Nanobody design against a stress-response A/B barrel protein

The target was a stress-response A/B barrel domain-containing protein from the fungus Umbelopsis, possibly a single domain of the full protein. The site was a largely helical surface with an adjoining loop and strand, where charged and nonpolar side chains lay close together.

Target sequence: MTVVHVVLVKFKAEVGEAMKQELCNKVVSLKDVIPGIIKASAGKNFSDRSKGFEWGWVFEHTSKKDLDDYAVHPAHQEFVKLLGNYRTDILAFDYEI

Starting nanobody: QVQLQESGGGLVQAGGSLRLSCAASGGTFPPYAMAWFRQAPGKAREFAAGINLRDGSTDYEDSVKGRFTISRDNAKNTMYLQMNSLKPEDTAVYYCAASDAEGISDLRPPYEFLYWGKGTQVTVSS

The two are predicted to dock like this:
């Protein structure tokens, strides 16, 4: 079953829009190096119902196994460490289709 | 940013014992759960043992039950893995993992863990 992995983030107040866009470009680029990603997109929130989450991304993985492989992949871990310098909060929501 | 520091890996004879340590620093303290995963050459990274730091409950992969014991230092953000009666098939890189998921209940899936250490090699020789 295909897995949908949804991530929302809040950023530190001093982080500019250019950096937020760069981080989103980097996470989407993981599709090019980590196997088992069907689709990846990222974007800025435009609605008021977001509870302060500003940006997010959505990945589709071919299976739960591929989500596991993504979680442990060195490129993903490098991104998580980088993101950690800029974000204040992160929320993940995962489901099967 | 949460950082995980593993220690205690090395070479040990079959039947021997080894204790791994993992200290968590940075970020939210303590993490809500910690676990050890292991990866043998050519194999997927697999759950070995985990502990829910809120309630102290533990879980073990079947092949290590009775031989491995996960524990924590109540005064520190440090998790230990006592590995007894080691076998050559226990040879792997052992990774410490931590979760910031407040409601975590299943400690086995790697996707529940956002933070990972660099790993420590355990080699069990005959």
């Amino acid at each position: 079953m295909t897995v949908v992995h949804v991530v929302l983030v809040k950023f530190k107040a001093e982080v500019g829009e250019a950096m937020k866009q760069e981080l989103c470009n980097k996470v989407v680029s993981l599709k090019d190096v980590i196997p088992g990603i069907i689709k990846a997109s990222a974007g800025k929130n435009f609605s008021d119902r977001s509870k302060g989450f500003e940006w997010g991304w959505v990945f589709e993985h071919t299976s739960k196994k591929d989500l596991d492989d993504y979680a442990v992949h060195p490129a993903h871990q490098e991104f998580v460490k980088l993101l950690g310098n800029y974000r204040t909060d992160i929320l993940a929501f995962d489901y099967e289709i | 940013q949460v950082q995980l520091q593993e220690s205690g890996g090395g070479l040990v004879q079959a039947g021997g014992s080894l204790r791994l340590s993992c200290a968590a620093s940075g970020g939210t303290f303590p993490p809500y759960a910690m676990a050890w995963f292991r990866q043998a050459p050519g194999k997927a990274r697999e759950f070995a043992a985990g502990i829910n730091l809120r309630d102290g409950s533990t879980d073990y992969e079947d092949s290590v039950k009775g031989r491995f014991t996960i524990s924590r230092d109540n005064a520190k953000n440090t998790m230990y893995l006592q590995m007894n009666s080691l076998k050559p098939e226990d040879t792997a890189v052992y990774y410490c993992a931590a979760s910031d998921a407040e409601g975590i209940s299943d400690l086995r899936p790697p996707y529940e863990f956002l933070y990972w250490g660099k790993g420590t090699q355990v080699t069990v020789s005959s």

Residues are numbered sequentially along each chain, without an antibody numbering scheme. All structures and outcomes here were computed, and none was tested by experiment.

At the start, the nanobody's CDR3 loop placed P110 against target D68, Y111 beside target L67 and D68, and L114 and Y115 against target V80, with Y115 also reaching target R87. In the binder's framework, R45 rested on target V72, and W116 on target V72 and Q77. Each candidate was made from the best design so far, the incumbent, and compared with it.

1. The CDR3 mutations Y111->G, L114->H and Y115->T together scored far below the starting design. Y111 had lain against target L67 and made a backbone hydrogen bond to D68, while L114 and Y115 had covered target V80. The candidate had no reliable pose. Losing so much nonpolar surface was a plausible cause, but no single mutation could be blamed.

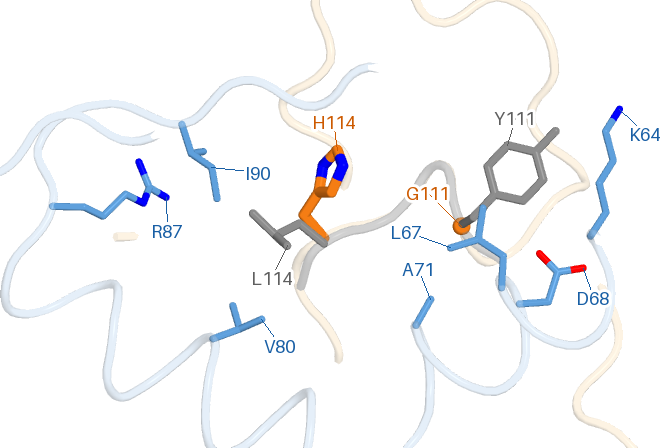
Y111->G and L114->H laid onto the earlier pose near target L67, D68 and V80, with old side chains gray, new ones orange and target residues blue. Here and below, any dashes link polar atoms that lie close in one sampled model; only those that persist from model to model count as bonds in the text.

2. Y115->R alone was predicted to destabilize the complex greatly. The tyrosine had both leaned on target V80 and hydrogen-bonded to target R87, and with arginine no dependable binding mode emerged. Arginine probably failed on both counts, removing the ring and bringing a positive charge toward another.

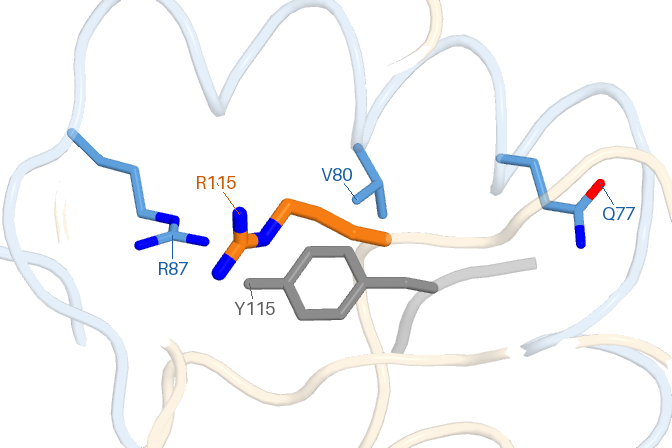
Y115->R with target Q77, V80 and R87.

3. Combining D100->W, P110->H and Y115->Q in CDR3 made binding far less likely, by the model. D100 had only grazed target R87 and I90, P110 had rested on D68, and Y115 had bridged V80 and R87. The nanobody could no longer be placed with confidence, and the three effects could not be separated.

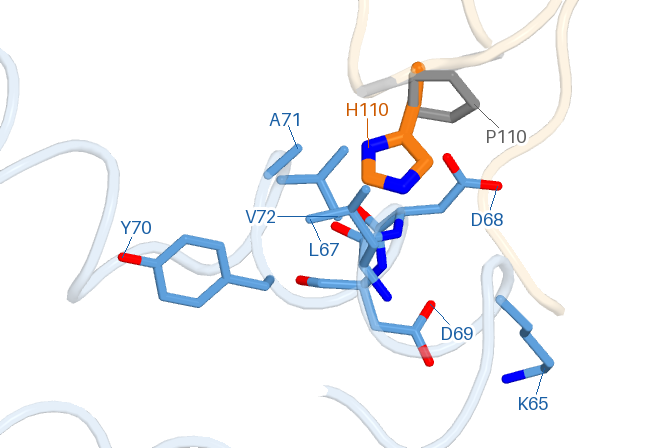
P110->H laid onto the earlier pose, near target D68, A71 and V72.

4. T58->I, in CDR2, scored above the starting design and became the incumbent. Neither threonine nor isoleucine made lasting contact with the target, so the contacts did not explain the gain. Exchanging a hydroxyl for a nonpolar group may have acted within the nanobody itself.

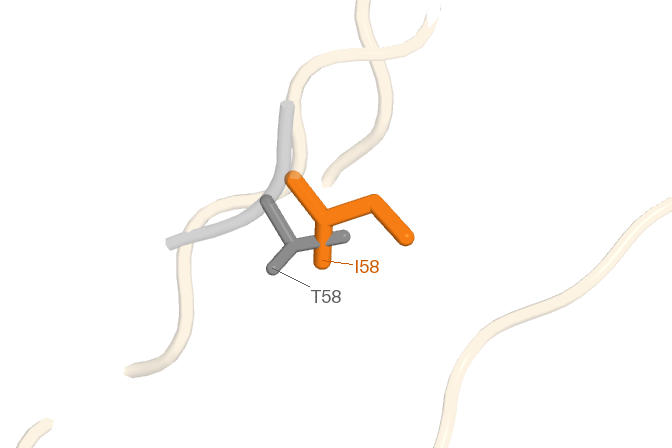
T58->I, with no target residue close enough to draw.

5. P109->L, in CDR3, was predicted to diminish binding sharply. The proline had only brushed target D68, yet the leucine candidate had no convincing pose. Proline restricts the backbone, so its likely job was to shape the loop for the neighbouring residues that made the contacts.

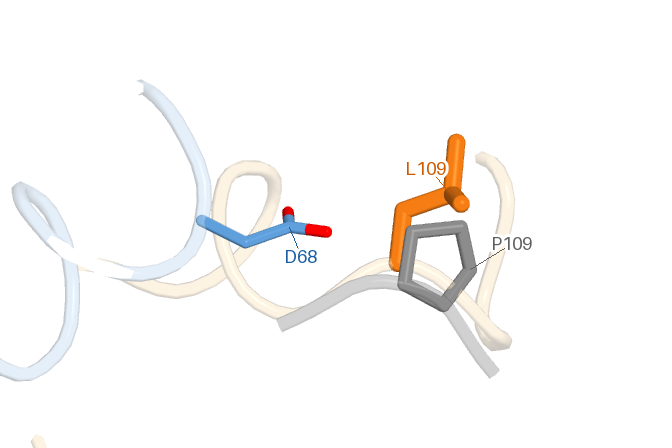
P109->L beside target D68.

6. A candidate with P110->D, Y111->V and L114->F scored far below the incumbent. These positions had met target D68, L67 and V80, and no trustworthy arrangement replaced those contacts. An aspartate facing D68 may have been repelled, and phenylalanine may have fitted poorly over V80, but neither idea was tested separately.

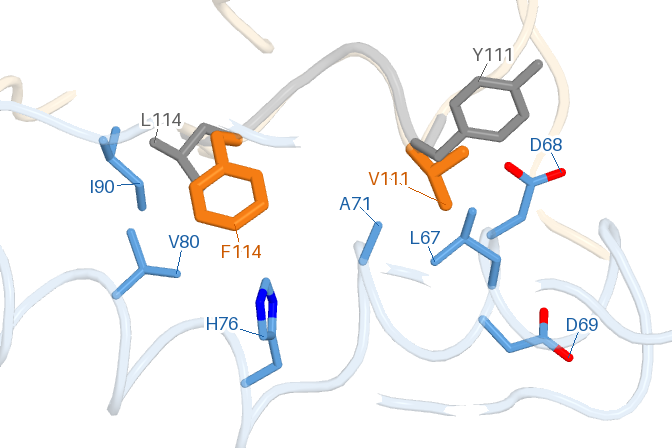
Y111->V and L114->F laid onto the earlier pose, near target L67, D68 and V80.

7. With Y111->Q, the nanobody was predicted to bind much more weakly. The tyrosine's contact with target L67 and its backbone hydrogen bond to D68 gave way to an uncertain pose. Glutamine still had the backbone atoms for that bond, so perhaps its neutral, polar amide was a poor neighbour for L67.

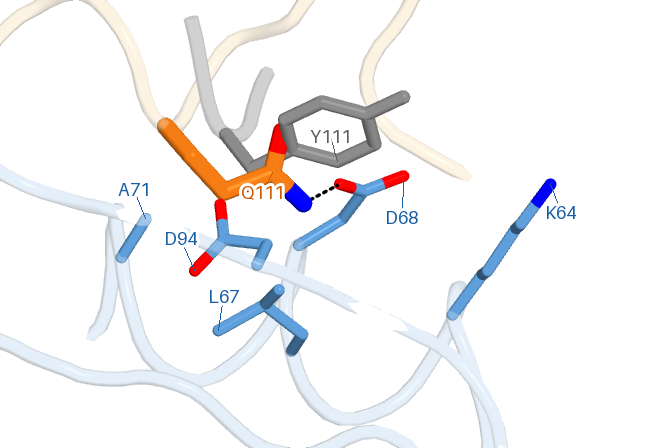
Y111->Q with target K64, L67 and D68.

8. D100->N left the nanobody far less likely to bind, by the model. In the incumbent the aspartate had only skimmed target I90, but with asparagine the pose became unreliable. Since the two are nearly the same shape, the negative charge probably mattered, either for attracting nearby target R87 or for organizing CDR3.

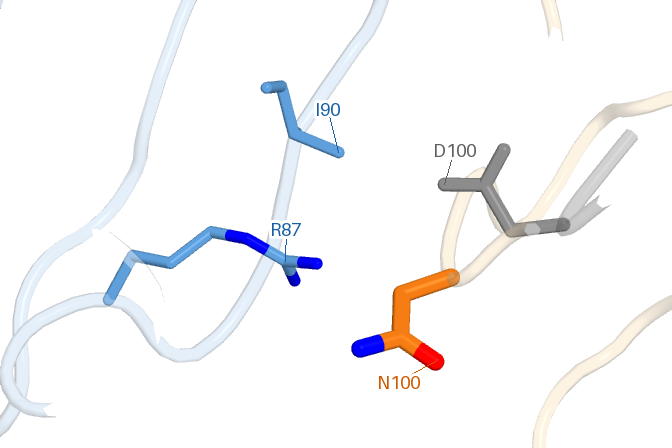
D100->N near target R87 and I90.

9. Together, the CDR3 mutations I104->V, P109->R and F113->Y were predicted to destabilize the complex severely. R109 formed a salt bridge with target D68, which the proline had hardly reached, while positions 104 and 113 had no stable target contact before or after. An attractive new contact was therefore not enough. Losing the proline may have cost more, although the other two mutations could have contributed.

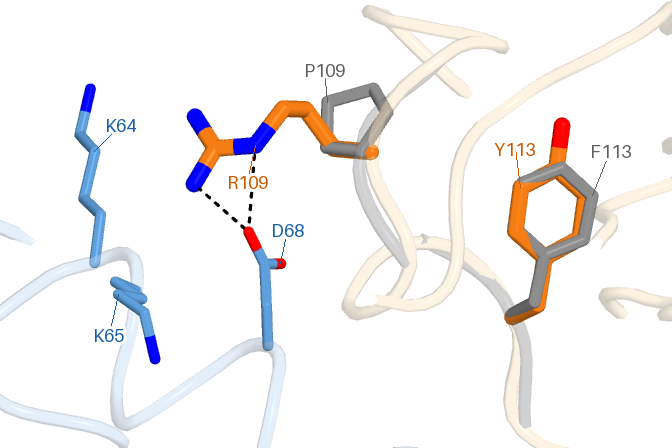
P109->R and F113->Y with target K64, K65 and D68.

10. Y111->A scored about level with the incumbent, which stayed in place. Alanine sat against target L67 and D68 and preserved the backbone hydrogen bond to D68. The aromatic ring was evidently dispensable, which suggested that glutamine had suffered for what it introduced rather than for what it removed.

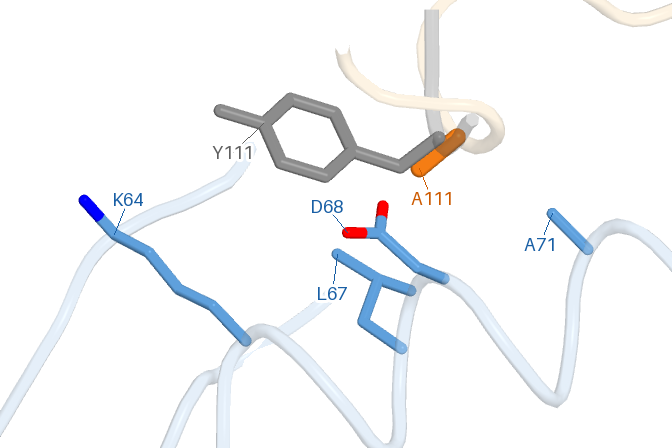
Y111->A with target L67, D68 and A71.

11. D100->Y, P109->D and Y111->Q in combination were predicted to diminish binding drastically. The original residues had touched target I90, D68 and L67, the first two only lightly, and the candidate did not settle into a credible pose. Y111->Q had been damaging by itself, so this said little about the other two mutations.

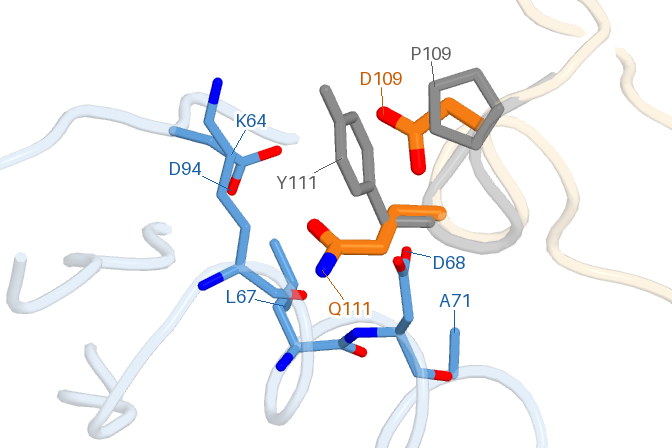
Y111->Q and P109->D laid onto the earlier pose, near target K64, L67 and D68.

12. L114->G scored far below the incumbent. Leucine had nestled against target V80, whereas glycine scarcely reached it. Binder D100 gained a salt bridge with target R87, but this did not make up the difference. The likely costs were an exposed nonpolar patch and a more flexible loop.

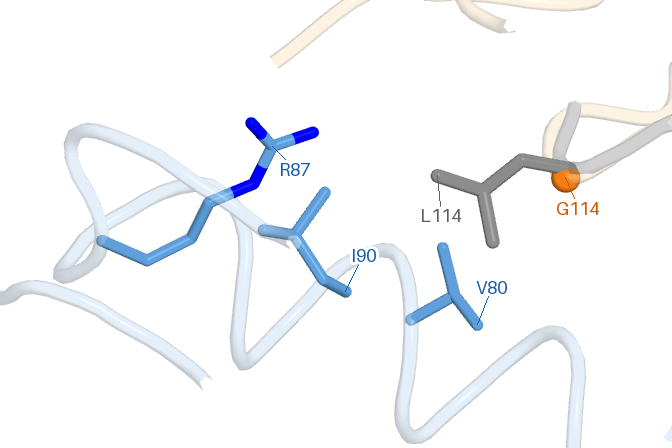
L114->G with target V80, R87 and I90.

13. Y111->R was predicted to bind much more tightly, and it joined T58->I in the new incumbent. Arginine kept the contact with target L67 and the backbone hydrogen bond to D68, and added a salt bridge to D68. Its aliphatic stem presumably suited the leucine while its charged tip paired with the aspartate. The like charge of target K64 was close by but apparently tolerable.

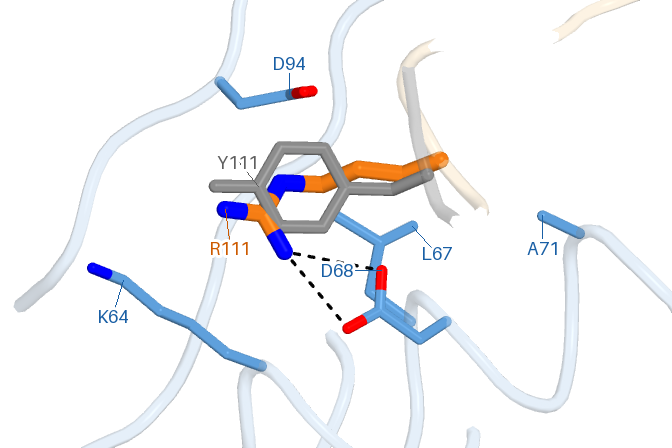
Y111->R with target K64, L67, D68 and D94.

14. A101->M, in CDR3, scored below the incumbent. Neither alanine nor the longer methionine held a contact with the target, although binder D100 gained a salt bridge with target R87. The contacts offered no clear reason for the decline.

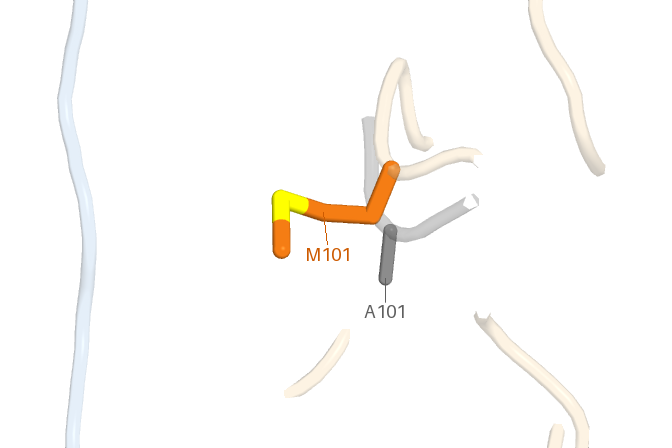
A101->M, with no target residue close enough to draw.

15. L114->T was predicted to bind more weakly. Where leucine had covered target V80, the shorter, more polar threonine made only glancing contact with V80 and R87. Taken with the glycine result, this suggested that the position needed a nonpolar side chain long enough to reach the valine.

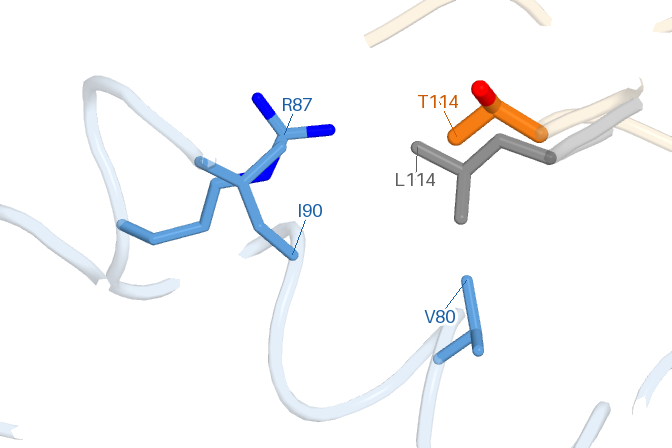
L114->T with target V80, R87 and I90.

16. R111->V made binding less likely, by the model. Valine retained the contact with target L67 and the backbone hydrogen bond, but gave up the salt bridge to D68. At the binder's N-terminus, Q1 left target K81 and hydrogen-bonded to the backbone of G84. The salt bridge appeared to be worth more than relief from the like charge of target K64.

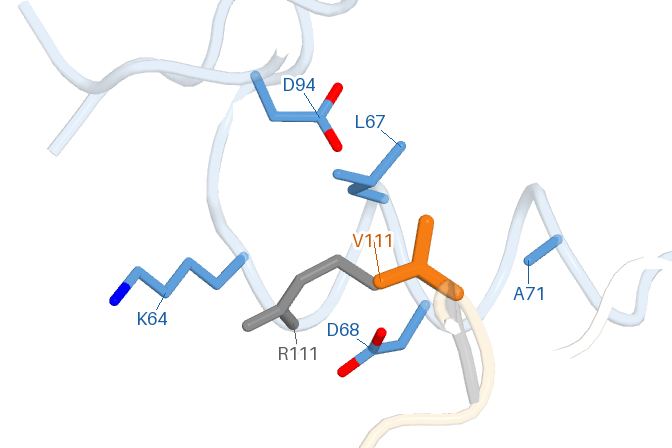
R111->V with target K64, L67 and D68.

17. P109->Q was predicted to destabilize the complex. Glutamine, like proline, made only marginal contact with target D68, so little changed at the interface. Every candidate lacking this proline had scored lower, consistent with a role in holding the shape of CDR3.

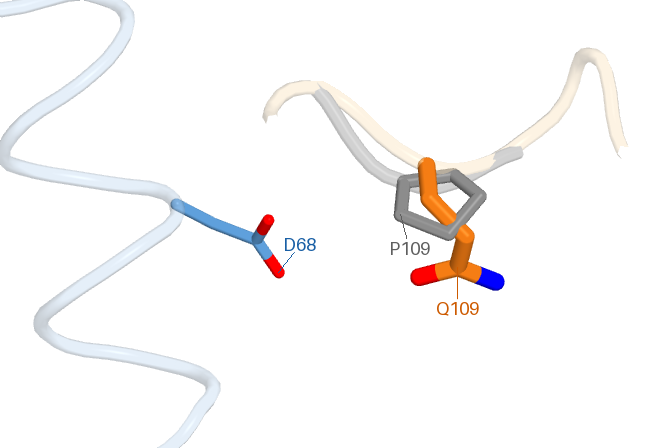
P109->Q beside target D68.

18. Y32->K in CDR1, with A101->M and E112->S in CDR3, was predicted to boost binding, and all three were kept. Positions 32 and 112 had no persistent target contact before or after. Unlike the alanine, M101 lay against I90, L91 and A92 of the target strand, a largely nonpolar stretch suited to methionine. Binder D100 gained a salt bridge to target R87, and Y115 settled against target V80 and K81. Binder Q1 lost its hydrogen bond to the K81 backbone and its contact with G84. Because A101->M alone had scored lower, the companion mutations may have helped it reach the strand, but the credit belonged to the set.

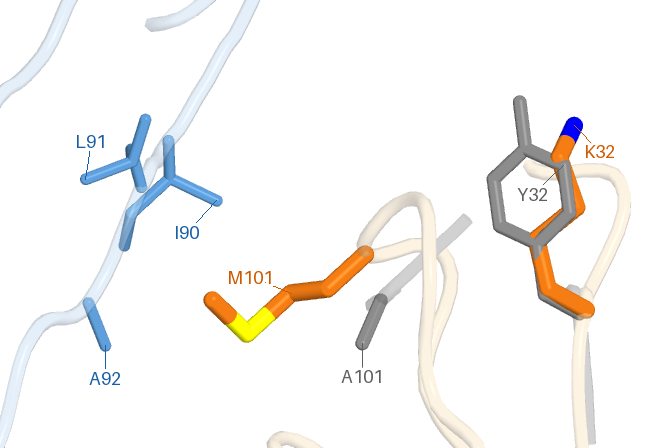
A101->M and Y32->K with target I90, L91 and A92, the old binder laid onto the new pose.

That last candidate was the best overall, carrying Y32->K, T58->I, A101->M, Y111->R and E112->S. It scored far above the starting design, and its interface was predicted with confidence.

Final nanobody: QVQLQESGGGLVQAGGSLRLSCAASGGTFPPKAMAWFRQAPGKAREFAAGINLRDGSIDYEDSVKGRFTISRDNAKNTMYLQMNSLKPEDTAVYYCAASDMEGISDLRPPRSFLYWGKGTQVTVSS

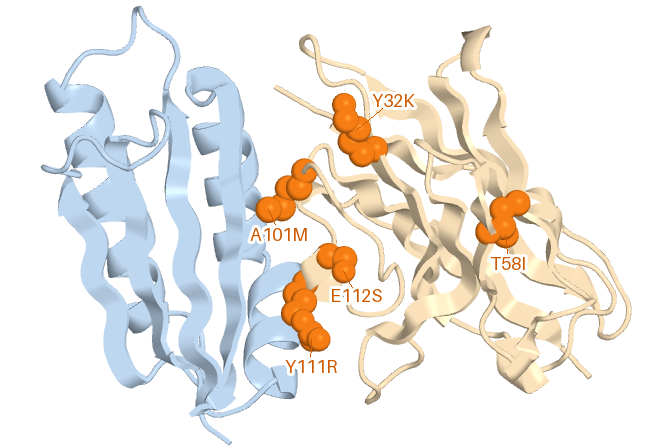
The final complex, with the target pale blue, the binder pale orange and side chains that differ from the start as orange spheres.

The predictions favored a binder that combined nonpolar cover with well-placed opposite charges. Target L67 and D68 were best served by arginine at binder position 111, which supplied a nonpolar stem and a salt bridge while keeping the backbone hydrogen bond. Target V80 called for leucine at 114 and tyrosine at 115, the latter also hydrogen-bonding to target R87, which paired with aspartate at 100. Methionine at 101 extended the interface to target I90, L91 and A92, but was favored only alongside K32 and S112. Binder P110, R45 and W116 covered the helix around target V72, although none was mutated on its own.

The predictions disfavored short side chains at binder position 114, glutamine at 111, a positive charge at 115 facing target R87, and loss of the negative charge at 100. They also argued for keeping proline at 109, however slight its contact with the target.